The target was a type II toxin-antitoxin system YafQ family toxin.

Target sequence: MTYTVHTTSKFERDIKRCKKRHLDINLLLETVEILKNTGSLPSQYHPHKLSGKYAGLWECHIQGDWLLIWSQDDTELILLFTDIGTHSDLF

Starting antibody Fv, numbered sequentially along each chain: VH: QVQLVQSGAEVKKPGASVKVSCKGSGYTLTFNILHWVRQAPGQRLEWIGEIDTLRLEAKYNQKFKGRVTLTVDISASTAYMELSSLRSEDTAVYYCARDDYLIPMDIWGQGTLVTVSS VL: DVVMTQSPLSLPVTPGEPASISCRSSQSLVLFFSGSALNWYLQKPGQSPQLLIYGASNRFSGVPDRFSGSGSGTDFTLKISRVEAEDVGVYYCMQSYELPYTFGQGTKVEIK

The predicted pose of the binder on its target:
Amino acid sequence: MTYTVHTTSKFERDIKRCKKRHLDINLLLETVEILKNTGSLPSQYHPHKLSGKYAGLWECHIQGDWLLIWSQDDTELILLFTDIGTHSDLF
Amino acid sequence: QVQLVQSGAEVKKPGASVKVSCKGSGYTLTFNILHWVRQAPGQRLEWIGEIDTLRLEAKYNQKFKGRVTLTVDISASTAYMELSSLRSEDTAVYYCARDDYLIPMDIWGQGTLVTVSS
Amino acid sequence: DVVMTQSPLSLPVTPGEPASISCRSSQSLVLFFSGSALNWYLQKPGQSPQLLIYGASNRFSGVPDRFSGSGSGTDFTLKISRVEAEDVGVYYCMQSYELPYTFGQGTKVEIK
């Protein structure tokens, strides 16, 4: 199955920041491709749902302290990427 | 029907403050961004700032740094823009506009005329 | 800040004729995943702006198909295939690539 990928304007601005810090964009692309094709990630990414006011969003670790945050609709097959950055960038 | 309804026109003296409200109806004010934009008579539209209702974070056009404050009351489904130290050049129509994270400024309020005169 | 430049600034038209409005940005608006962050709005007389086109070429819901957008990078065009009387007003391009968001000068379309 293949998910439709959408990104927010915030996410696109986050990418600019990550590129300036020399984040390996290939790691982001690899993670997005796995999610797009399967809707899930291997356990090494530590995917989990966020709670509290962010309930309904997912988080994973791309590498080290780099985090990816998205929402996922398994009925309509939609991925909406909302944030990328280090823990200190996002929290 | 999704709408943004703004508070009524205001007349202010230089040095005063104004607080414009923007109430959402027909949708939840959560999980989006509210932008504030103004238009002085005969001028182009000018972005003032945005408030992210999920993250409760505001970002401002540096032109207005220190004079504008954006807030939101989620339970009242209402956003607010406060502009202080008003000057005559702040005379404009002030708009709120929705951004659903995908489509920027897709729904606009009706506008609020703020007139600053001595 | 990204500077947005529209041309023409005034565009008198005869109903039924095509119209074309140009918008140029001072830097590339290309996004990593989502095309170009360029949007078109119409402000009819006495009204608030309304969205026509987002992402350079996507027609917003309810917008007639006589409106189309094209372009990428720094050069963008809004076309109206057959202008109708209800299309009068000021057209603005707006970049949503980076803060602060910025608008073009506007193009006033009017029936001659």

All structures and binding outcomes described here were computational predictions, and none was measured.

The first design carried VL L31→N in CDR-L1 and ranked far higher than the starting Fv, becoming the baseline for further mutation. Both side chains lay against target E12, but their neighbours differed. VL F33 gained packing against target E12 and V32, VL S34 exchanged a hydrogen bond to target T7 for a backbone hydrogen bond with E12, and VL F32 lost contact with target L29. A small polar residue may have suited the charged surroundings better and allowed the loop to settle differently.

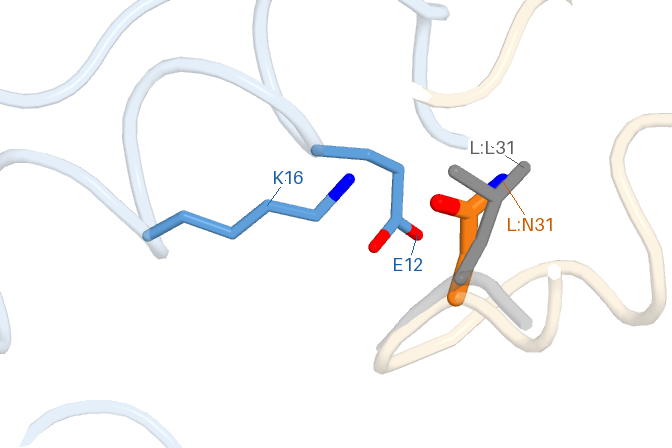
VL L31→N is shown with target E12 and K16, with the old side chain in gray, the new one in orange and target residues in blue. Only one of the repeated predictions is pictured each time, with dashes for its possible hydrogen bonds; the discussion ignores those that don't recur across predictions.

VH L54→N + VL F32→H was predicted to bind more weakly than the baseline and was not retained. In CDR-H2, leucine had rested against target Y54, whereas asparagine only grazed target K53. The CDR-L1 histidine kept the contacts with target E12 and I15, reached I25 and hydrogen-bonded to K19. Elsewhere, VH R55 and L102 lost their packing against target K10 and L80, respectively. Reduced VH packing may have outweighed the gains, although neither mutation was isolated.

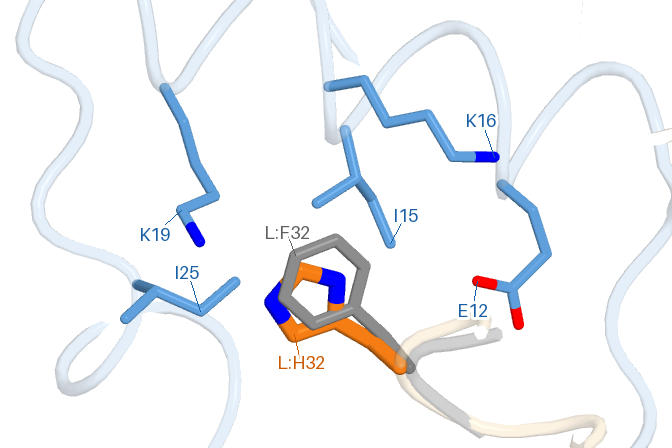
VL F32→H is shown with target E12, I15, K16, K19 and I25.

With VH D52→K in CDR-H2, the design ranked far lower, and the baseline stood. The aspartate had made only marginal contact with target K10. Placing another positive charge near that lysine could have been repulsive, but the mutant complex could not be modelled reliably, so its contacts offered no test of this explanation.

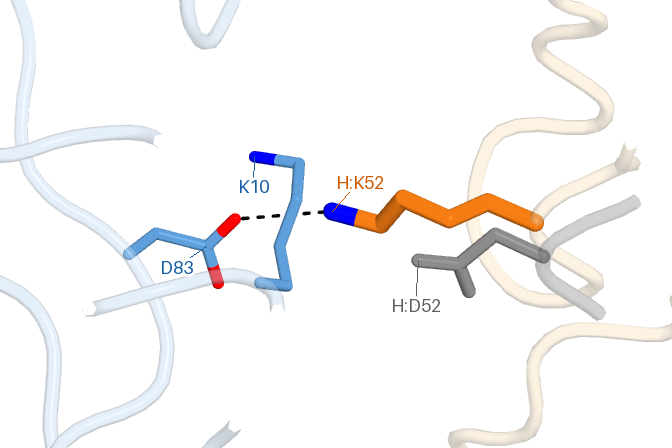
VH D52→K is shown with target K10 and D83.

VL Y97→R in CDR-L3 was inferior by the score and was set aside. Tyrosine had packed against target K16 and formed a backbone hydrogen bond with it; arginine instead bonded to the backbone of target E12. VL E98 picked up packing and a salt bridge with K16, apparently without compensating. VL F33 also lost its packing on E12, VL S34 its backbone bond to E12, and VH L102 its contact with target L80.

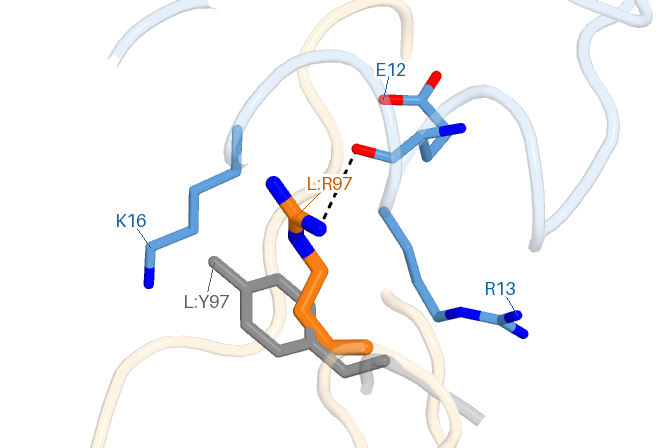
VL Y97→R is shown with target E12, R13 and K16.

The combination VH I33→L + VL F32→L was predicted to bind more tightly and became the baseline. In CDR-H1, leucine packed against target K10, where isoleucine had made no consistent contact. VL L32 retained the contacts with target E12 and I15 and extended to the nonpolar helix residues I25 and L29. VH L54 also reached target K53, while VH R55 traded packing on target K10 and Y54 for a hydrogen bond to the backbone of L90. Either leucine, or both, could have improved the fit.

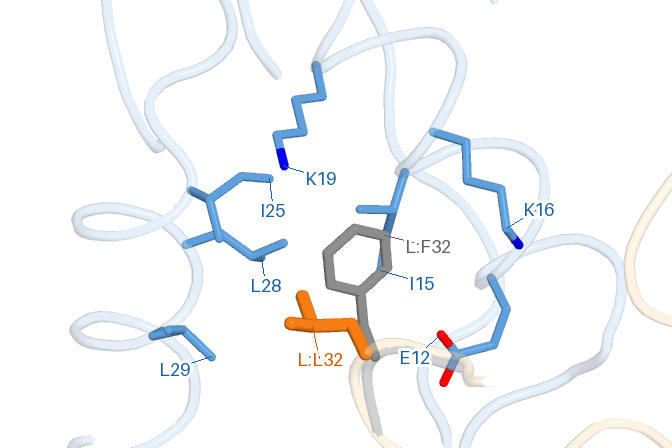
VL F32→L is shown with target E12, I15, K16, K19, I25, L28 and L29.

VH R55→N + VL Y97→Q ranked far lower and was discarded. The arginine's salt bridge with target D83 and hydrogen bond to L90 disappeared, as did the tyrosine's hold on target K16. Both shorter amides merely skimmed the surface. VH L54 also lost packing on target K53, and VL N31 lost a hydrogen bond to K16 present in the baseline. New salt bridges from VH D52 to target K10 and from VL E98 to K16 seemed insufficient replacements.

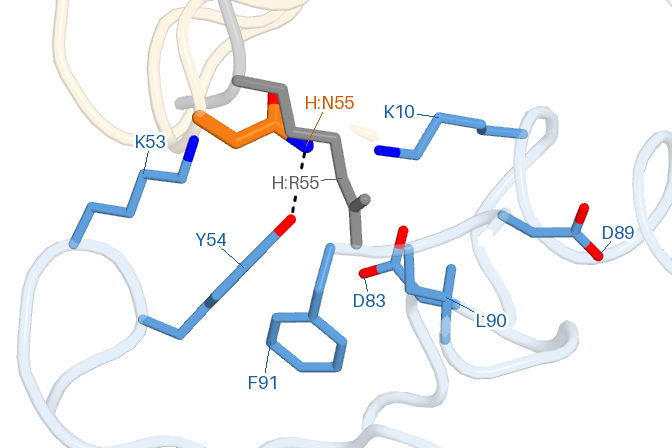
VH R55→N is shown with target K10, K53, Y54, D83, D89, L90 and F91.

For VH L33→W + VL F33→W, predicted binding was weaker, leaving the baseline in place. The VH tryptophan spread from target K10 to S9 and R13, while the VL tryptophan kept the phenylalanine's hydrophobic partners but no longer packed on target E12. VH L54 and L102 lost packing against target K53 and H6, respectively, and VH K59 approached the similarly charged target R17. One or both bulky rings may have displaced the surrounding loops.

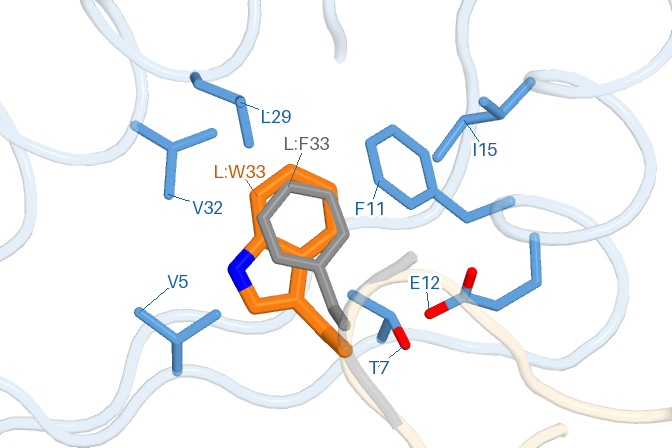
VL F33→W is shown with target V5, T7, F11, E12, I15, L29 and V32.

VL S96→Q in CDR-L3 left the ranking essentially unchanged and was not carried forward. The longer glutamine formed a hydrogen bond with target S9, which serine had scarcely reached. However, VH L33 lost its packing against target K10, and VH L54 against target K53 and Y54. The polar gain and the packing losses may have cancelled.

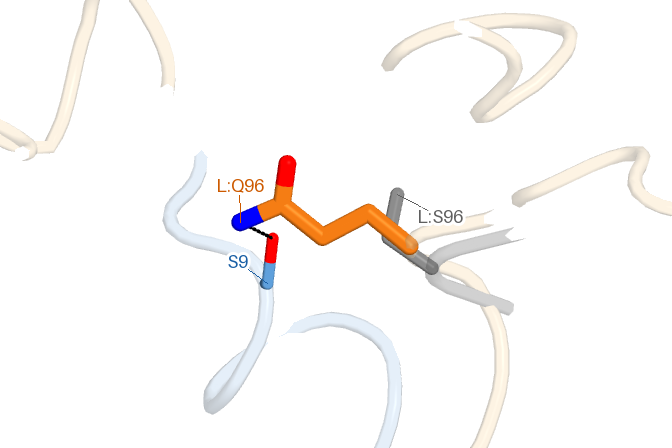
VL S96→Q is shown with target S9.

The design with VL Y97→D ranked lower, so tyrosine was kept. Aspartate still lay against target K16 and added a salt bridge, but the backbone hydrogen bond from this position was lost. New hydrogen bonds linked VL V30 to K16, through the backbone, and VL S34 to target T7. Charge pairing with a flexible lysine was apparently worth less than the arrangement supported by the aromatic ring.

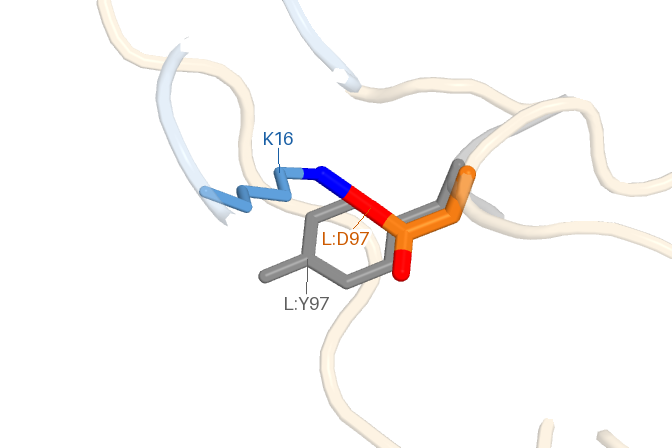
VL Y97→D is shown with target K16.

At the same position, VL Y97→V was predicted to bind more weakly and was also dropped. Valine only brushed target R13 and K16, losing both the packing and the backbone hydrogen bond to K16, with no contact changes elsewhere. This suggested that hydrophobicity alone was insufficient and that the reach and flat face of tyrosine mattered.

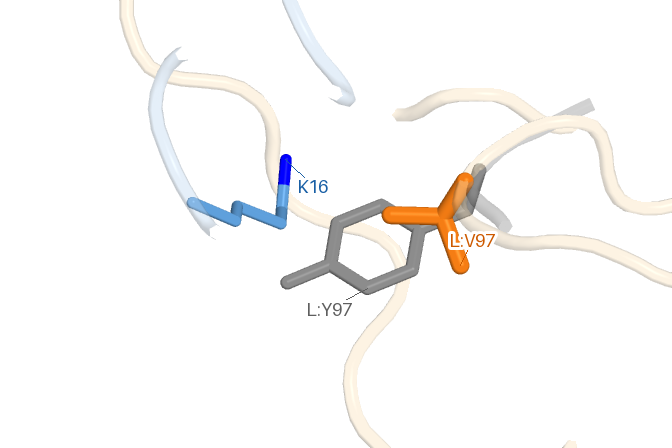
VL Y97→V is shown with target K16.

VH L33→A + VH R55→E was inferior by the score, and neither mutation was kept. The small alanine gave up the packing against target K10. Glutamate hydrogen-bonded to target Y54, but lost the bond to the target L90 backbone and placed a negative charge beside target D83, formerly a salt-bridge partner. Lost packing and charge repulsion were both plausible causes.

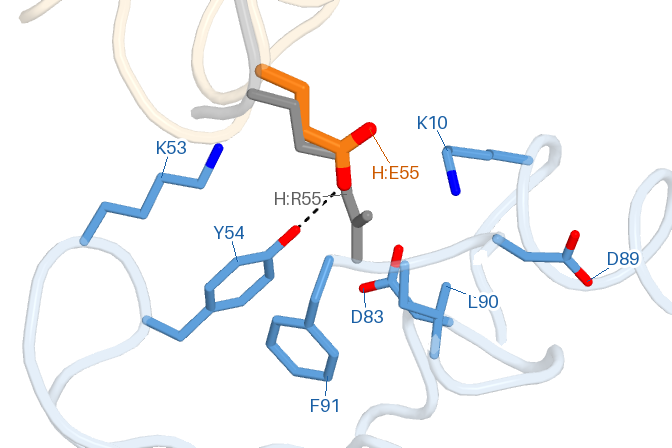
VH R55→E is shown with target K10, K53, Y54, D83, D89, L90 and F91.

Introduced alone, VL L32→H was predicted to bind far more weakly, and leucine stayed. Histidine preserved the backbone hydrogen bond with target E12 and the packing against I15 and I25, losing only target L29. The penalty was large for so limited a change in contacts, and may also have reflected the cost of burying a polar ring among aliphatic side chains.

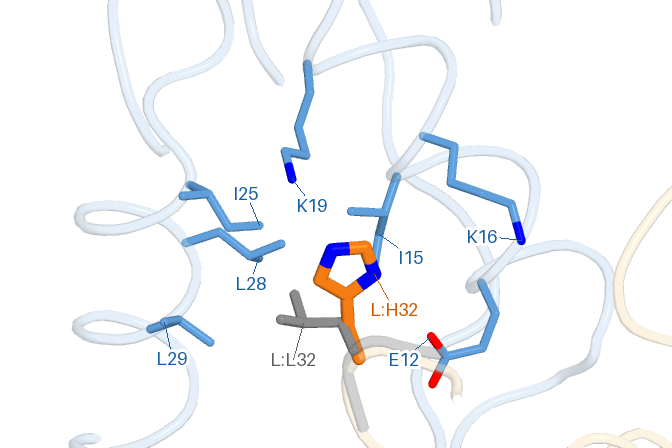
VL L32→H is shown with target E12, I15, K16, K19, I25, L28 and L29.

VH Y101→E in CDR-H3 was superior by the score and was adopted as the baseline. Tyrosine had contacted target T8 and the strand residue L80, whereas glutamate contacted only L80 and formed no salt bridge. The contacts therefore did not explain the improvement.

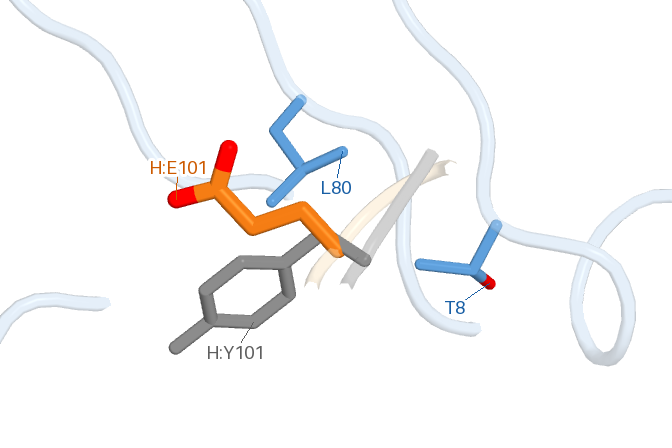
VH Y101→E is shown with target T8 and L80.

On this background, VL N31→F ranked lower and was not retained. Phenylalanine packed against target S9 as well as E12, but lacked the asparagine's hydrogen bond to target K16. VL S34 gained a hydrogen bond to target T7, and VH K59 came near the positive charge of target R17. A large nonpolar ring seemed poorly matched to this polar stretch of helix.

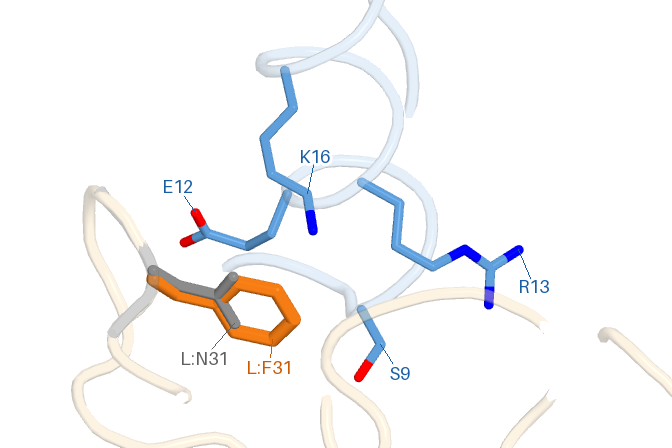
VL N31→F is shown with target S9, E12, R13 and K16.

Pairing VL N31→H + VL Y101→D gave weaker predicted binding, and the baseline was unchanged. Histidine remained against target E12 without bonding to K16. In CDR-L3, aspartate lost the tyrosine's hydrogen bond to target R13 and, despite its complementary charge, found no stable partner. The backbone hydrogen bond between VH L54 and target K53 also disappeared. This design alone could not apportion the loss between the mutations.

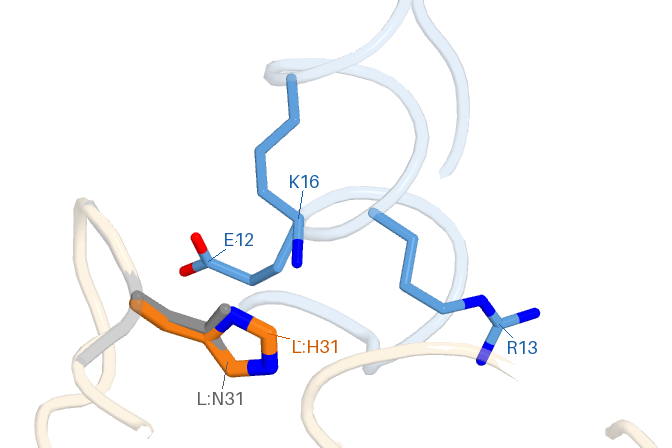
VL N31→H is shown with target E12, R13 and K16.

VH R55→L + VL N31→Q ranked below the baseline and was set aside. Leucine could not reproduce the arginine's polar links to target D83 and L90, and made only glancing contacts. Glutamine, one methylene longer than asparagine, kept the packing on target E12 but not the bond to K16. VH L54 lost its backbone bond with target K53, and VL S34 switched a hydrogen bond from E12 to target T7. Disruption at either site could have contributed.

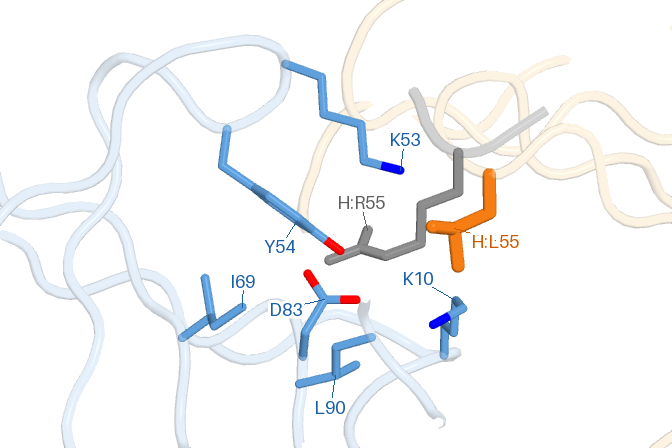
VH R55→L is shown with target K10, K53, Y54, I69, D83 and L90.

The single mutation VL Y101→S ranked about level with the baseline, which was kept. Serine made no persistent target contact, so the hydrogen bond to target R13 was lost, as was that between VL N31 and target K16. VH K59 no longer sat close to R13, possibly easing repulsion. Neither hydrogen bond appeared indispensable, so the K16 bond was unlikely to explain fully the preference for asparagine at VL 31.

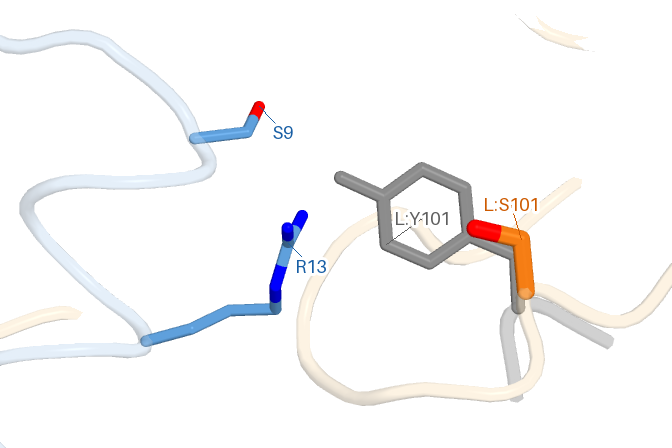
VL Y101→S is shown with target S9 and R13.

VH E101→Y + VL N31→L, which restored the starting residues at both positions, was far inferior by the score and was rejected. Tyrosine contacted target L80 just as glutamate had. Leucine stayed against target E12 without the bond to K16, while VL F33 lost target L28 and VL S34 gained a hydrogen bond to target T7. The decline agreed with the earlier separate results at these positions.

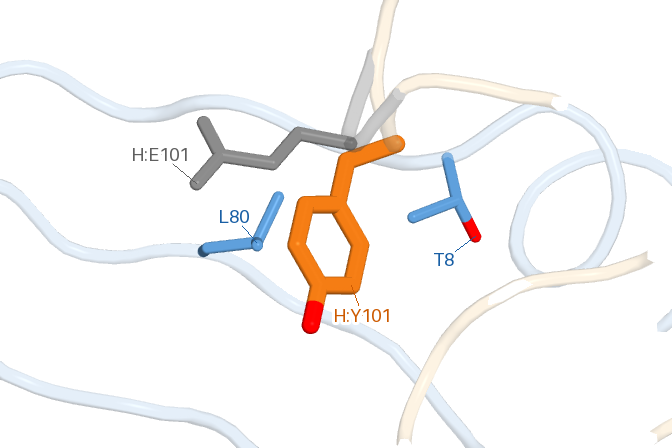
VH E101→Y is shown with target T8 and L80.

The best design overall carried VH I33→L + VH Y101→E + VL L31→N + VL F32→L. It ranked far higher than the starting Fv, and its interface was predicted with confidence.

Final sequences: VH: QVQLVQSGAEVKKPGASVKVSCKGSGYTLTFNLLHWVRQAPGQRLEWIGEIDTLRLEAKYNQKFKGRVTLTVDISASTAYMELSSLRSEDTAVYYCARDDELIPMDIWGQGTLVTVSS VL: DVVMTQSPLSLPVTPGEPASISCRSSQSLVNLFSGSALNWYLQKPGQSPQLLIYGASNRFSGVPDRFSGSGSGTDFTLKISRVEAEDVGVYYCMQSYELPYTFGQGTKVEIK

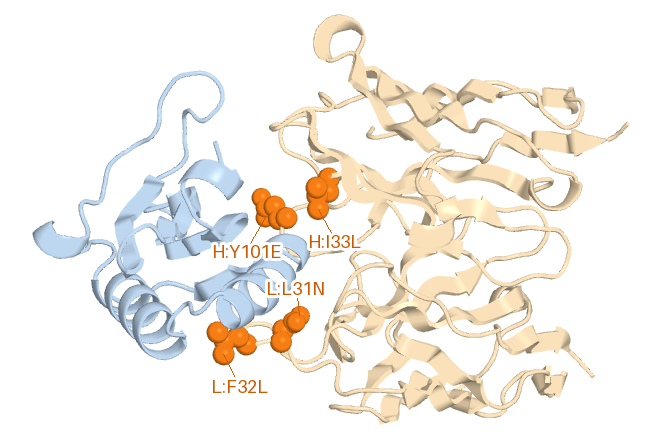
The whole final complex is shown with the target in pale blue, the binder in pale orange and side chains that differ from the start as orange spheres.

Taken together, the predictions favored a binder that set CDR-L1 against the target's helices. VL L32 and F33 covered the hydrophobic patch of target F11, I15, I25, L28, L29 and V32, and joined VL S34 in backbone hydrogen bonding with target E12. Beside them, the small polar asparagine was preferred at VL 31, and tyrosine at VL 97 for packing along target K16. In VH, glutamate was preferred to tyrosine at 101, for unclear reasons. Leucines at VH 33 and 54, against target K10 and Y54, and arginine at VH 55, paired with target D83, also appeared favorable, although that evidence came only from combined mutations. VH E50 formed a salt bridge with target R13 but was never varied, while VL 96 tolerated glutamine and VL 101 tolerated serine.

The predictions argued against histidine at VL 32, lysine at VH 52, leucine or phenylalanine at VL 31, and short or charged replacements at VL 97. They also disfavored tryptophans introduced together at position 33 of both chains. Added salt bridges or hydrogen bonds generally brought no benefit when existing interactions with target K16 or D83 were sacrificed.